# Design review: a minibinder for bacterial 1,4-dihydroxy-6-naphthoate synthase

Target sequence: MTSDTITLAYSVDSDDLFMFYALLEGKIPTDGLTFQHLRHDTEKLNELAVHQQVDITAVSIHAYADLTEDYLLLPHGGSIGVKYGPLVLANQPGTIEDLQGKKISIPGIKTTAYLIFKLVCPEFEPVIIPITPFEQTFTALKTGKVDAAVVIHEGNLTYAERGFAKILDLGVWWWEKTRYPLPLGGNVIRRGLGAEKIKKVSQLLRKSIQYALDHRNEVIDYLLARETRSDKLLHNRKLLDQYLSMYANRDTLEYPEAARQGIKELFRRGYDTGIISHPVTIEFAP

Starting binder: MSELQMFGGLPKFQTPEGQKKFQALLKKFGVSKIDKWTDEQWDEFSEALADLLDELPDEEPQF

Modelled complex:
């Protein structure tokens, strides 16, 4: 009966495939449940959640604030950062206090980068500049259209080469301010599945991650054999192993208590500053 | 590009020396032109990054 088919959406990244390999390749018993696997980029995954088109999907933690009526947060497979996050760049070294009231580019009002920066510097004139192409952000900095830029991805990697100063790492700020990891992403499960099925699925996801951790070389061999040259760094076994050790490990198996508190603290501060329009009560699946 | 950014989050790079060496490696290979790298350039960079990770002392993640 199709009511026992669970839609499971996750990214094309190696850490997501590592975590869900055992379900995808039939390595663990599923107690009569079947999974339809959907692989998409993060933007599409968030879209599926907003429209309730999947039973389980990865989302950014900021996006979850608007999903709580329809989804529970799974304790398994989450993403966290410690002392590493979005950067605040300027043409010259300075302090965050120098930026109050200034024109500052942001990647978008729904991004975690914007949320954290607004907590750091509540008063500024935002200028939305898309993440891609990153040259737009560099041009805005160089011409003085903005006094600083909040950047992720390419900006985090290229700023020194381009001659820009790092004013602040928002992941470092968050750690120093709260002593919690910065919550980046999580997996959500649709409430409509019902409590019994949610419990079974949550346990299966935990078992899938545990299987991968217990059979690490089997999964790494699988990932390397699927190589297509699109994940250039992760074609190297040593680099793949290092990447997985950080981003698909025992702490991924279940959110540590500190990470759970980090999620609560992020939402509390977001609400107190008005970025999140309503109080968020986080409900973890069992 | 996103996988390379995620390597920047490794605990080995969250020290002043680790961060300095990571940024120096990125600058040496011209990471701003990464979308134009040949397969050979990717292979050379991957080997250099793997060597750097072996060189740096282990760090315990905190949380």
């Amino acid at each position: 009966m199709t009511s026992d088919t669970i839609t499971l959406a996750y990214s094309v990244d190696s850490d997501d495939l590592f975590m869900f390999y055992a379900l995808l390749e039939g390595k663990i018993p599923t107690d009569g449940l079947t999974f339809q696997h959907l692989r998409h980029d993060t933007e599409k995954l968030n879209e599926l959640a907003v429209h309730q088109q999947v039973d389980i999907t990865a989302v950014s933690i900021h996006a979850y604030a608007d999903l709580t009526e329809d989804y529970l947060l799974l304790p398994h497979g989450g993403s966290i950062g410690v002392k590493y996050g979005p950067l605040v760049l300027a043409n010259q070294p300075g302090t965050i206090e120098d930026l109050q009231g200034k024109k500052i580019s942001i990647p978008g009002i729904k991004t975690t980068a914007y949320l954290i920066f607004k907590l750091v510097c509540p008063e500024f004139e935002p200028v939305i500049i898309p993440i891609t192409p990153f040259e737009q952000t560099f041009t805005a900095l160089k011409t003085g259209k903005v006094d600083a830029a909040v950047v992720i991805h390419e900006g985090n990697l290229t700023y020194a080469e381009r001659g820009f100063a790092k004013i602040l790492d928002l992941g470092v700020w968050w750690w120093e301010k709260t002593r919690y990891p910065l919550p980046l992403g999580g997996n959500v499960i649709r409430r409509g599945l019902g409590a019994e099925k949610i419990k079974k699925v949550s346990q299966l996801l935990r078992k899938s991650i545990q299987y991968a951790l217990d059979h690490r070389n089997e999964v790494i061999d699988y990932l390397l054999a699927r190589e297509t040259r699109s994940d250039k760094l992760l074609h190297n076994r040593k680099l793949l192993d290092q990447y997985l050790s950080m981003y698909a490990n025992r702490d991924t198996l279940e959110y540590p208590e500190a990470a759970r508190q980090g999620i609560k603290e992020l939402f509390r501060r977001g609400y107190d500053t008005g970025i999140i329009s309503h109080p968020v009560t986080i409900e973890f699946a069992p | 590009m996103s996988e390379l950014q995620m390597f920047g989050g490794l605990p080995k790079f969250q020290t002043p020396e680790g961060q300095k060496k990571f940024q120096a490696l990125l600058k040496k290979f011209g990471v701003s032109k990464i979308d134009k790298w040949t397969d050979e350039q990717w292979d050379e960079f991957s080997e250099a990054l793997a060597d750097l990770l072996d060189e740096l002392p282990d760090e315990e993640p905190q949380f």

The site combines hydrophobic surfaces, around target Leu157, Leu233, Leu239 and Tyr243, with polar partners such as target His153, Glu161, Lys238 and Gln242. The 63-residue binder meets it with three helices and their adjoining loops. All structures and binding effects here are predicted, not measured.

## Met1→Ile/Gly30→Asn/Ala50→Ser

This form of the binder is predicted to grip the target less tightly than the starting design, which remains the incumbent. Ile1 still rests on target Leu157 and Ser50 on target Leu239, while position 30 stays peripheral. The cost may lie elsewhere, in lost backbone hydrogen bonds from binder Gln5 to target Tyr84 and binder Val31 to target Glu161.

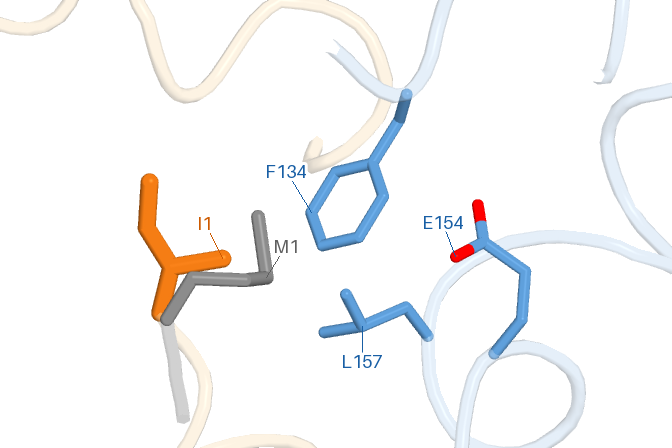
Met1→Ile, with the old side chain gray, the new one orange, and target Phe134, Glu154 and Leu157 blue. Here and below, any dashes link polar atoms that lie close in one sampled model; the description keeps to bonds found in a majority of the models.

## Gln5→Ser

Introduce Gln5→Ser and predicted binding improves, making this candidate the incumbent. In the first helix, serine gives up glutamine's hydrogen bonds to target His153 but still lies against it, keeps the backbone bond to target Tyr84 and adds contact with target Leu157. Binder Ser2 also reaches target His153. A smaller side chain may let the helix seat better.

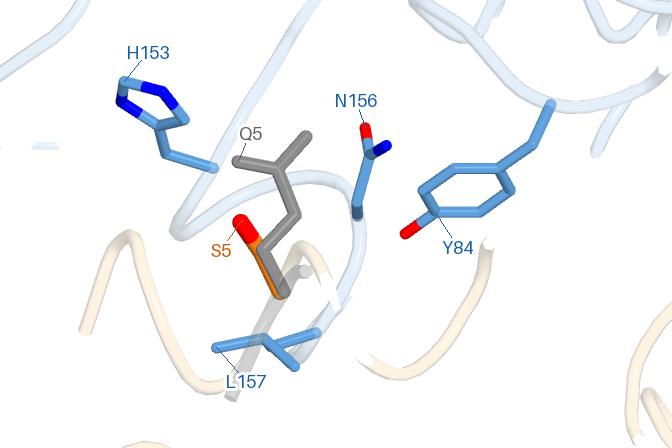
Gln5→Ser beside target Tyr84, His153, Asn156 and Leu157.

## Met6→Phe/Gln14→Lys/Ser32→Glu

Modelled binding deteriorates after these substitutions, so they are dropped. Phe6 gains target Gln242 and Met246 but loses the backbone hydrogen bond to target Tyr247. Lys14 leaves target Lys83, possibly through repulsion, and Glu32 trades hydrogen bonds with target Glu161 for a backbone bond to target Arg162. The whole binder shifts, obscuring individual effects.

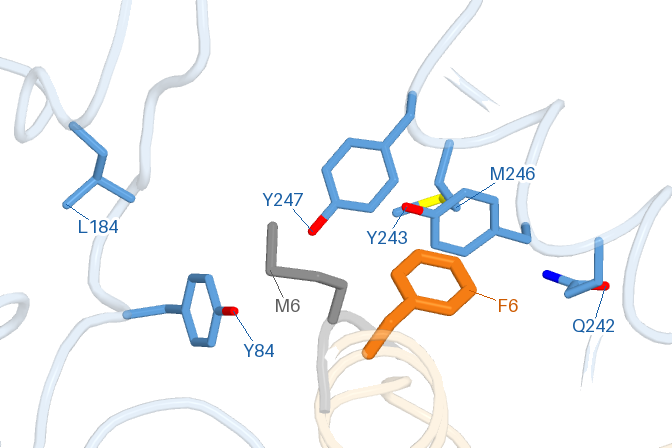
Met6→Phe among target Gln242, Tyr243, Met246 and Tyr247.

## Glu3→Phe/Lys27→His/Ser46→Glu

What this combination does is reduce predicted binding, and the incumbent stays. Phe3 removes a negative charge near target Asp13, Asp15 and Asp231, but sacrifices hydrogen bonds to target Ser14, which may matter more. His27 keeps contact with target Glu161, and Glu46's new hydrogen bond to the backbone of target Asn236 does not rescue the candidate.

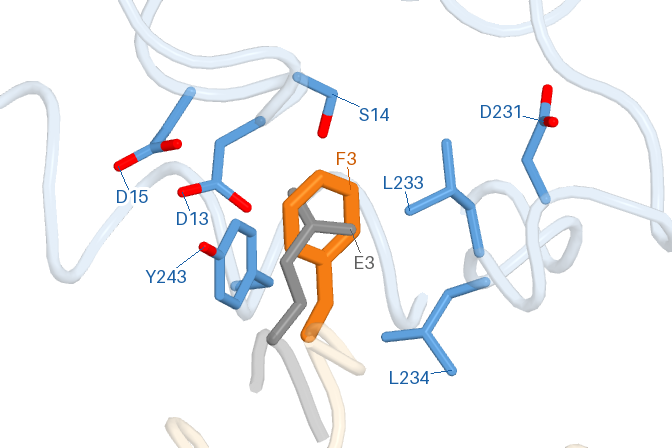
Glu3→Phe near target Asp13, Ser14, Leu234 and Tyr243.

## Leu10→Phe/Phe22→Ala/Val31→Gln/Leu53→Arg

In summary, this is a large predicted setback, and it is discarded. In the incumbent, binder Phe22 and Val31 cover target Leu157, while Leu10 and Leu53 meet target Gln242. Stripping hydrophobic cover is a plausible cause, but the candidate cannot be placed reliably enough to check.

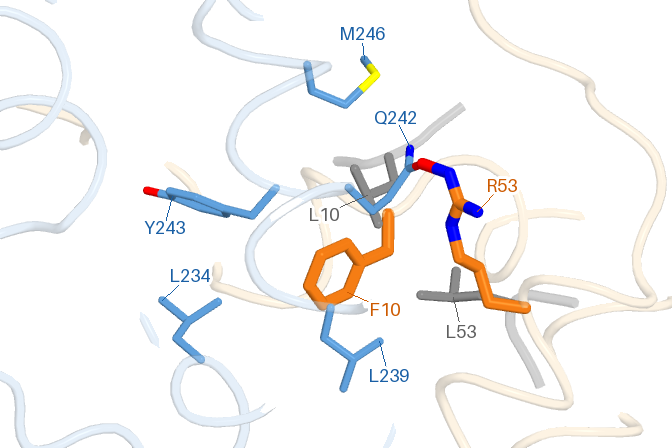
Leu10→Phe and Leu53→Arg with target Leu239, Gln242 and Met246.

## Gly8→Val/Leu26→Tyr/Ala50→Tyr

In silico, these substitutions should lower affinity sharply, so none is kept. Each enlarges a residue close to the target: Gly8 grazes target Tyr84, Leu26 meets target Leu157, and Ala50 fits against target Lys238 and Leu239. Crowding may explain why no dependable binding arrangement emerges.

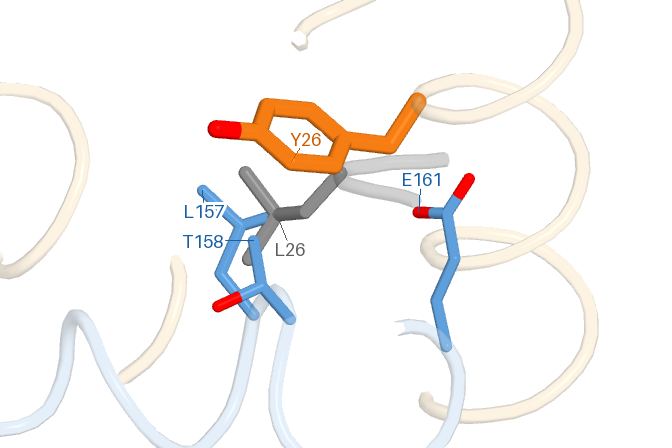
Leu26→Tyr with target Leu157, Thr158 and Glu161.

## Leu10→His/Ile34→Ala/Glu55→Ser/Glu60→Pro

This form is expected to grip more tightly and becomes the incumbent. In the loop after the first helix, His10 preserves leucine's contact with target Met246 and adds a hydrogen bond to target Gln242. Binder Phe7 now touches both. The other substituted positions have no lasting target contact before or after, so histidine offers the most visible explanation, although its effect is not isolated.

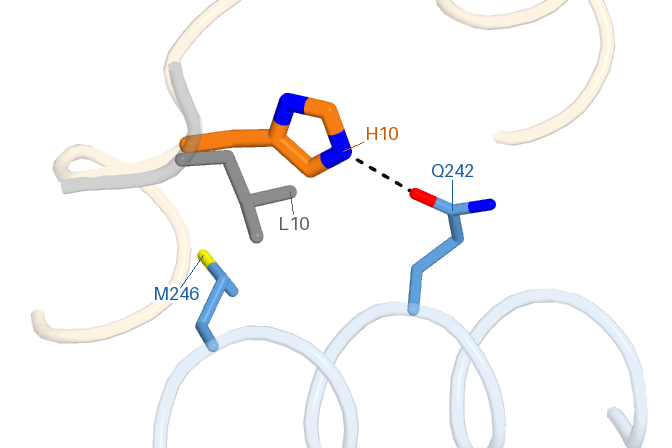
Leu10→His beside target Gln242 and Met246.

## Phe7→Tyr/Gln23→Leu/Ala50→Gly

Introduce this set and the result is a steep decline in computed binding; the incumbent holds. Tyr7 adds a hydrogen bond to the backbone of target Leu239, but burying a hydroxyl among leucines may be costly. Gly50 exchanges packing against target Lys238 and Leu239 for a backbone bond to that lysine, and could loosen the third helix. Position 23 retains contact with target Tyr159.

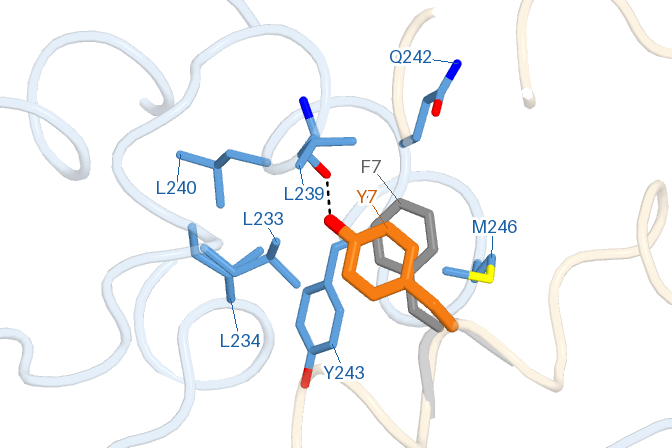
Phe7→Tyr among target Leu233, Leu234, Leu239 and Tyr243.

## Met6→Lys/Gly9→Ser/Gln14→Lys/Gln23→Lys

Predicted binding weakens after these changes, which are set aside. Lys6 loses the backbone hydrogen bond to target Tyr247, Lys23 moves from target Tyr159 to Leu157, and positions 9 and 14 still only brush the surface. The binder shifts, gaining a salt bridge from its Asp43 to target Arg229 but losing packing at its Met1 and Glu3, apparently a poor exchange.

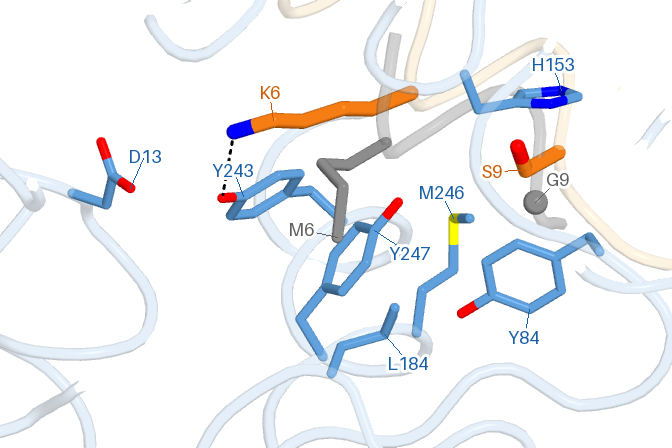
Met6→Lys and Gly9→Ser near target Tyr84, Tyr243 and Tyr247.

## Gly9→Thr/His10→Ser/Gly30→Tyr/Phe45→Asp

The effect here is to reduce modelled binding greatly, leaving the incumbent in place. The substitutions remove the histidine that engages target Gln242 and Met246, and put a charge where Phe45 covers target Leu233. Either could hurt, as could replacing the glycines, but no trustworthy bound structure is available to inspect.

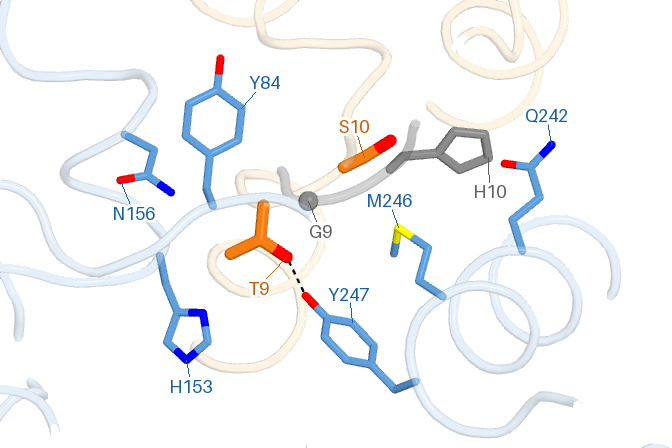
Gly9→Thr and His10→Ser with target Tyr84, Gln242 and Met246.

## Phe7→Leu/Gly9→Tyr/Gly30→Asn

The verdict is a predicted improvement, and all three substitutions carry forward. Where Gly9 hardly reaches the surface, Tyr9 lies against target Tyr84 and Gly85, hydrogen bonding to the latter's backbone and to target Asn156. Leu7 keeps target Leu239, Gln242 and Tyr243 but releases Leu233 and Met246, while Asn30 stays peripheral. Tyrosine's ring and hydroxyl plausibly drive the gain, though it is never tested alone.

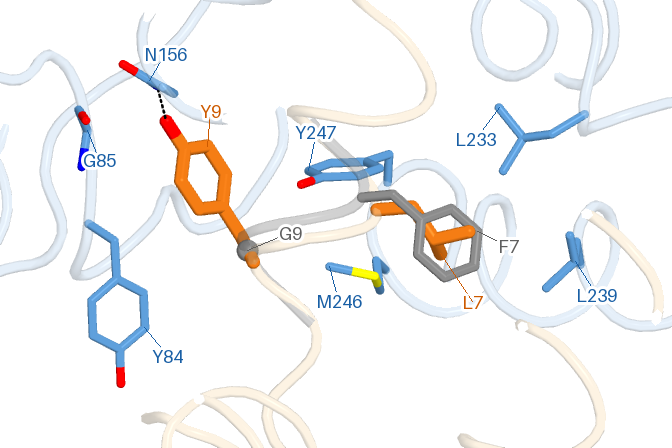
Phe7→Leu and Gly9→Tyr with target Tyr84, Gly85, Asn156 and Leu239.

## Leu7→Phe/Leu26→Ala/Trp42→Leu

By computation, this candidate should have much lower affinity, and it is dropped. Phe7 broadens its contacts and already features in earlier incumbents, so suspicion falls on the shrinking side chains. Ala26 nearly loses touch with target Leu157, while Leu42 offers target Leu233 a smaller partner than tryptophan.

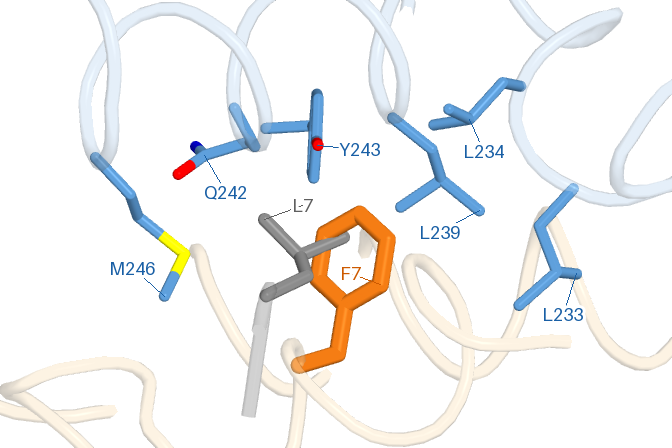
Leu7→Phe among target Leu233, Leu234, Leu239 and Tyr243.

## Asp54→Glu

The Asp54→Glu form is predicted to grip about as tightly, so the incumbent keeps aspartate. Either acid makes a salt bridge from the third helix to target Lys238, suggesting some freedom in length. Binder Tyr9 loses its hydrogen bond to target Gly85 without evident cost.

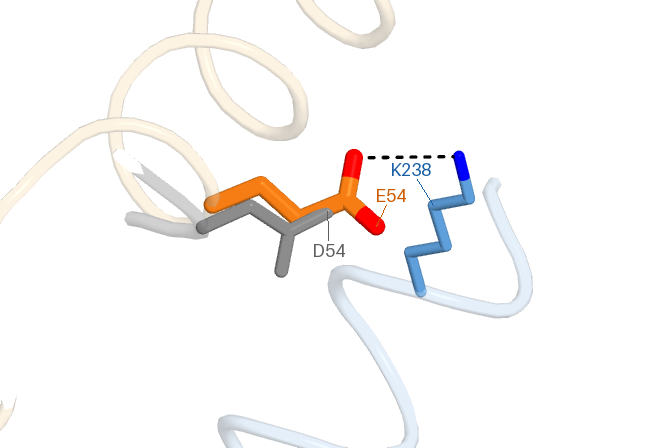
Asp54→Glu beside target Lys238.

## Met1→His

Introduce Met1→His and expected binding declines, so methionine stays. Its flexible side chain rests on target Glu154, whereas histidine finds no stable partner. Farther away, binder Ser32 loses target Thr158 and binder Phe63 loses target Ile80 and Val82, which may add to the cost.

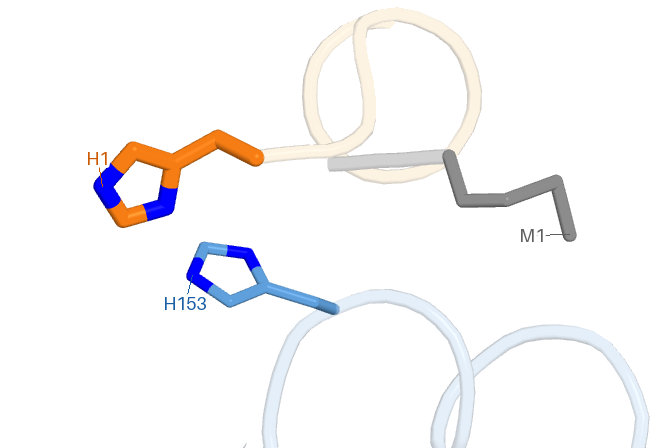
Met1→His with target His153, the old binder overlaid on the new pose.

## The resulting design and what the target favors

The best design overall is the Phe7→Leu/Gly9→Tyr/Gly30→Asn candidate, which inherits Gln5→Ser and Leu10→His/Ile34→Ala/Glu55→Ser/Glu60→Pro. It is predicted to bind far better than the starting design, with a confidently modelled interface.

Final sequence: MSELSMLGYHPKFQTPEGQKKFQALLKKFNVSKADKWTDEQWDEFSEALADLLDSLPDEPPQF

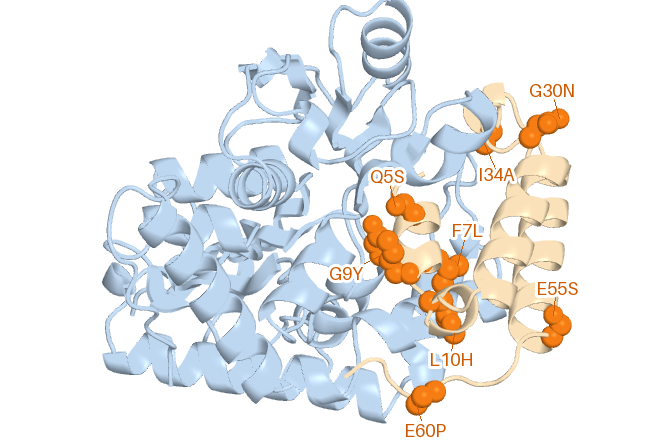
The final complex, with the target pale blue, the binder pale orange and side chains that differ from the start as orange spheres.

In and around the binder's first helix, the predictions favor methionine over histidine at position 1 and a small serine at 5, against target His153 and Leu157. Grouped substitutions also point to a nonpolar residue at 7, tyrosine at 9 for target Tyr84 and Asn156, and histidine at 10 for target Gln242.

Elsewhere, they favor substantial hydrophobic side chains at binder positions 22 and 26 over target Leu157, and at 42 and 45 near target Leu233. Alanine suits position 50, and either acid at 54 pairs with target Lys238.

The predictions discourage shrinking or charging that hydrophobic cover, and giving up the hydrogen bonds of binder Met6 and Ser32, although these warnings rest on combined substitutions. An added hydrogen bond or salt bridge is no assurance of better predicted binding when the surrounding packing suffers.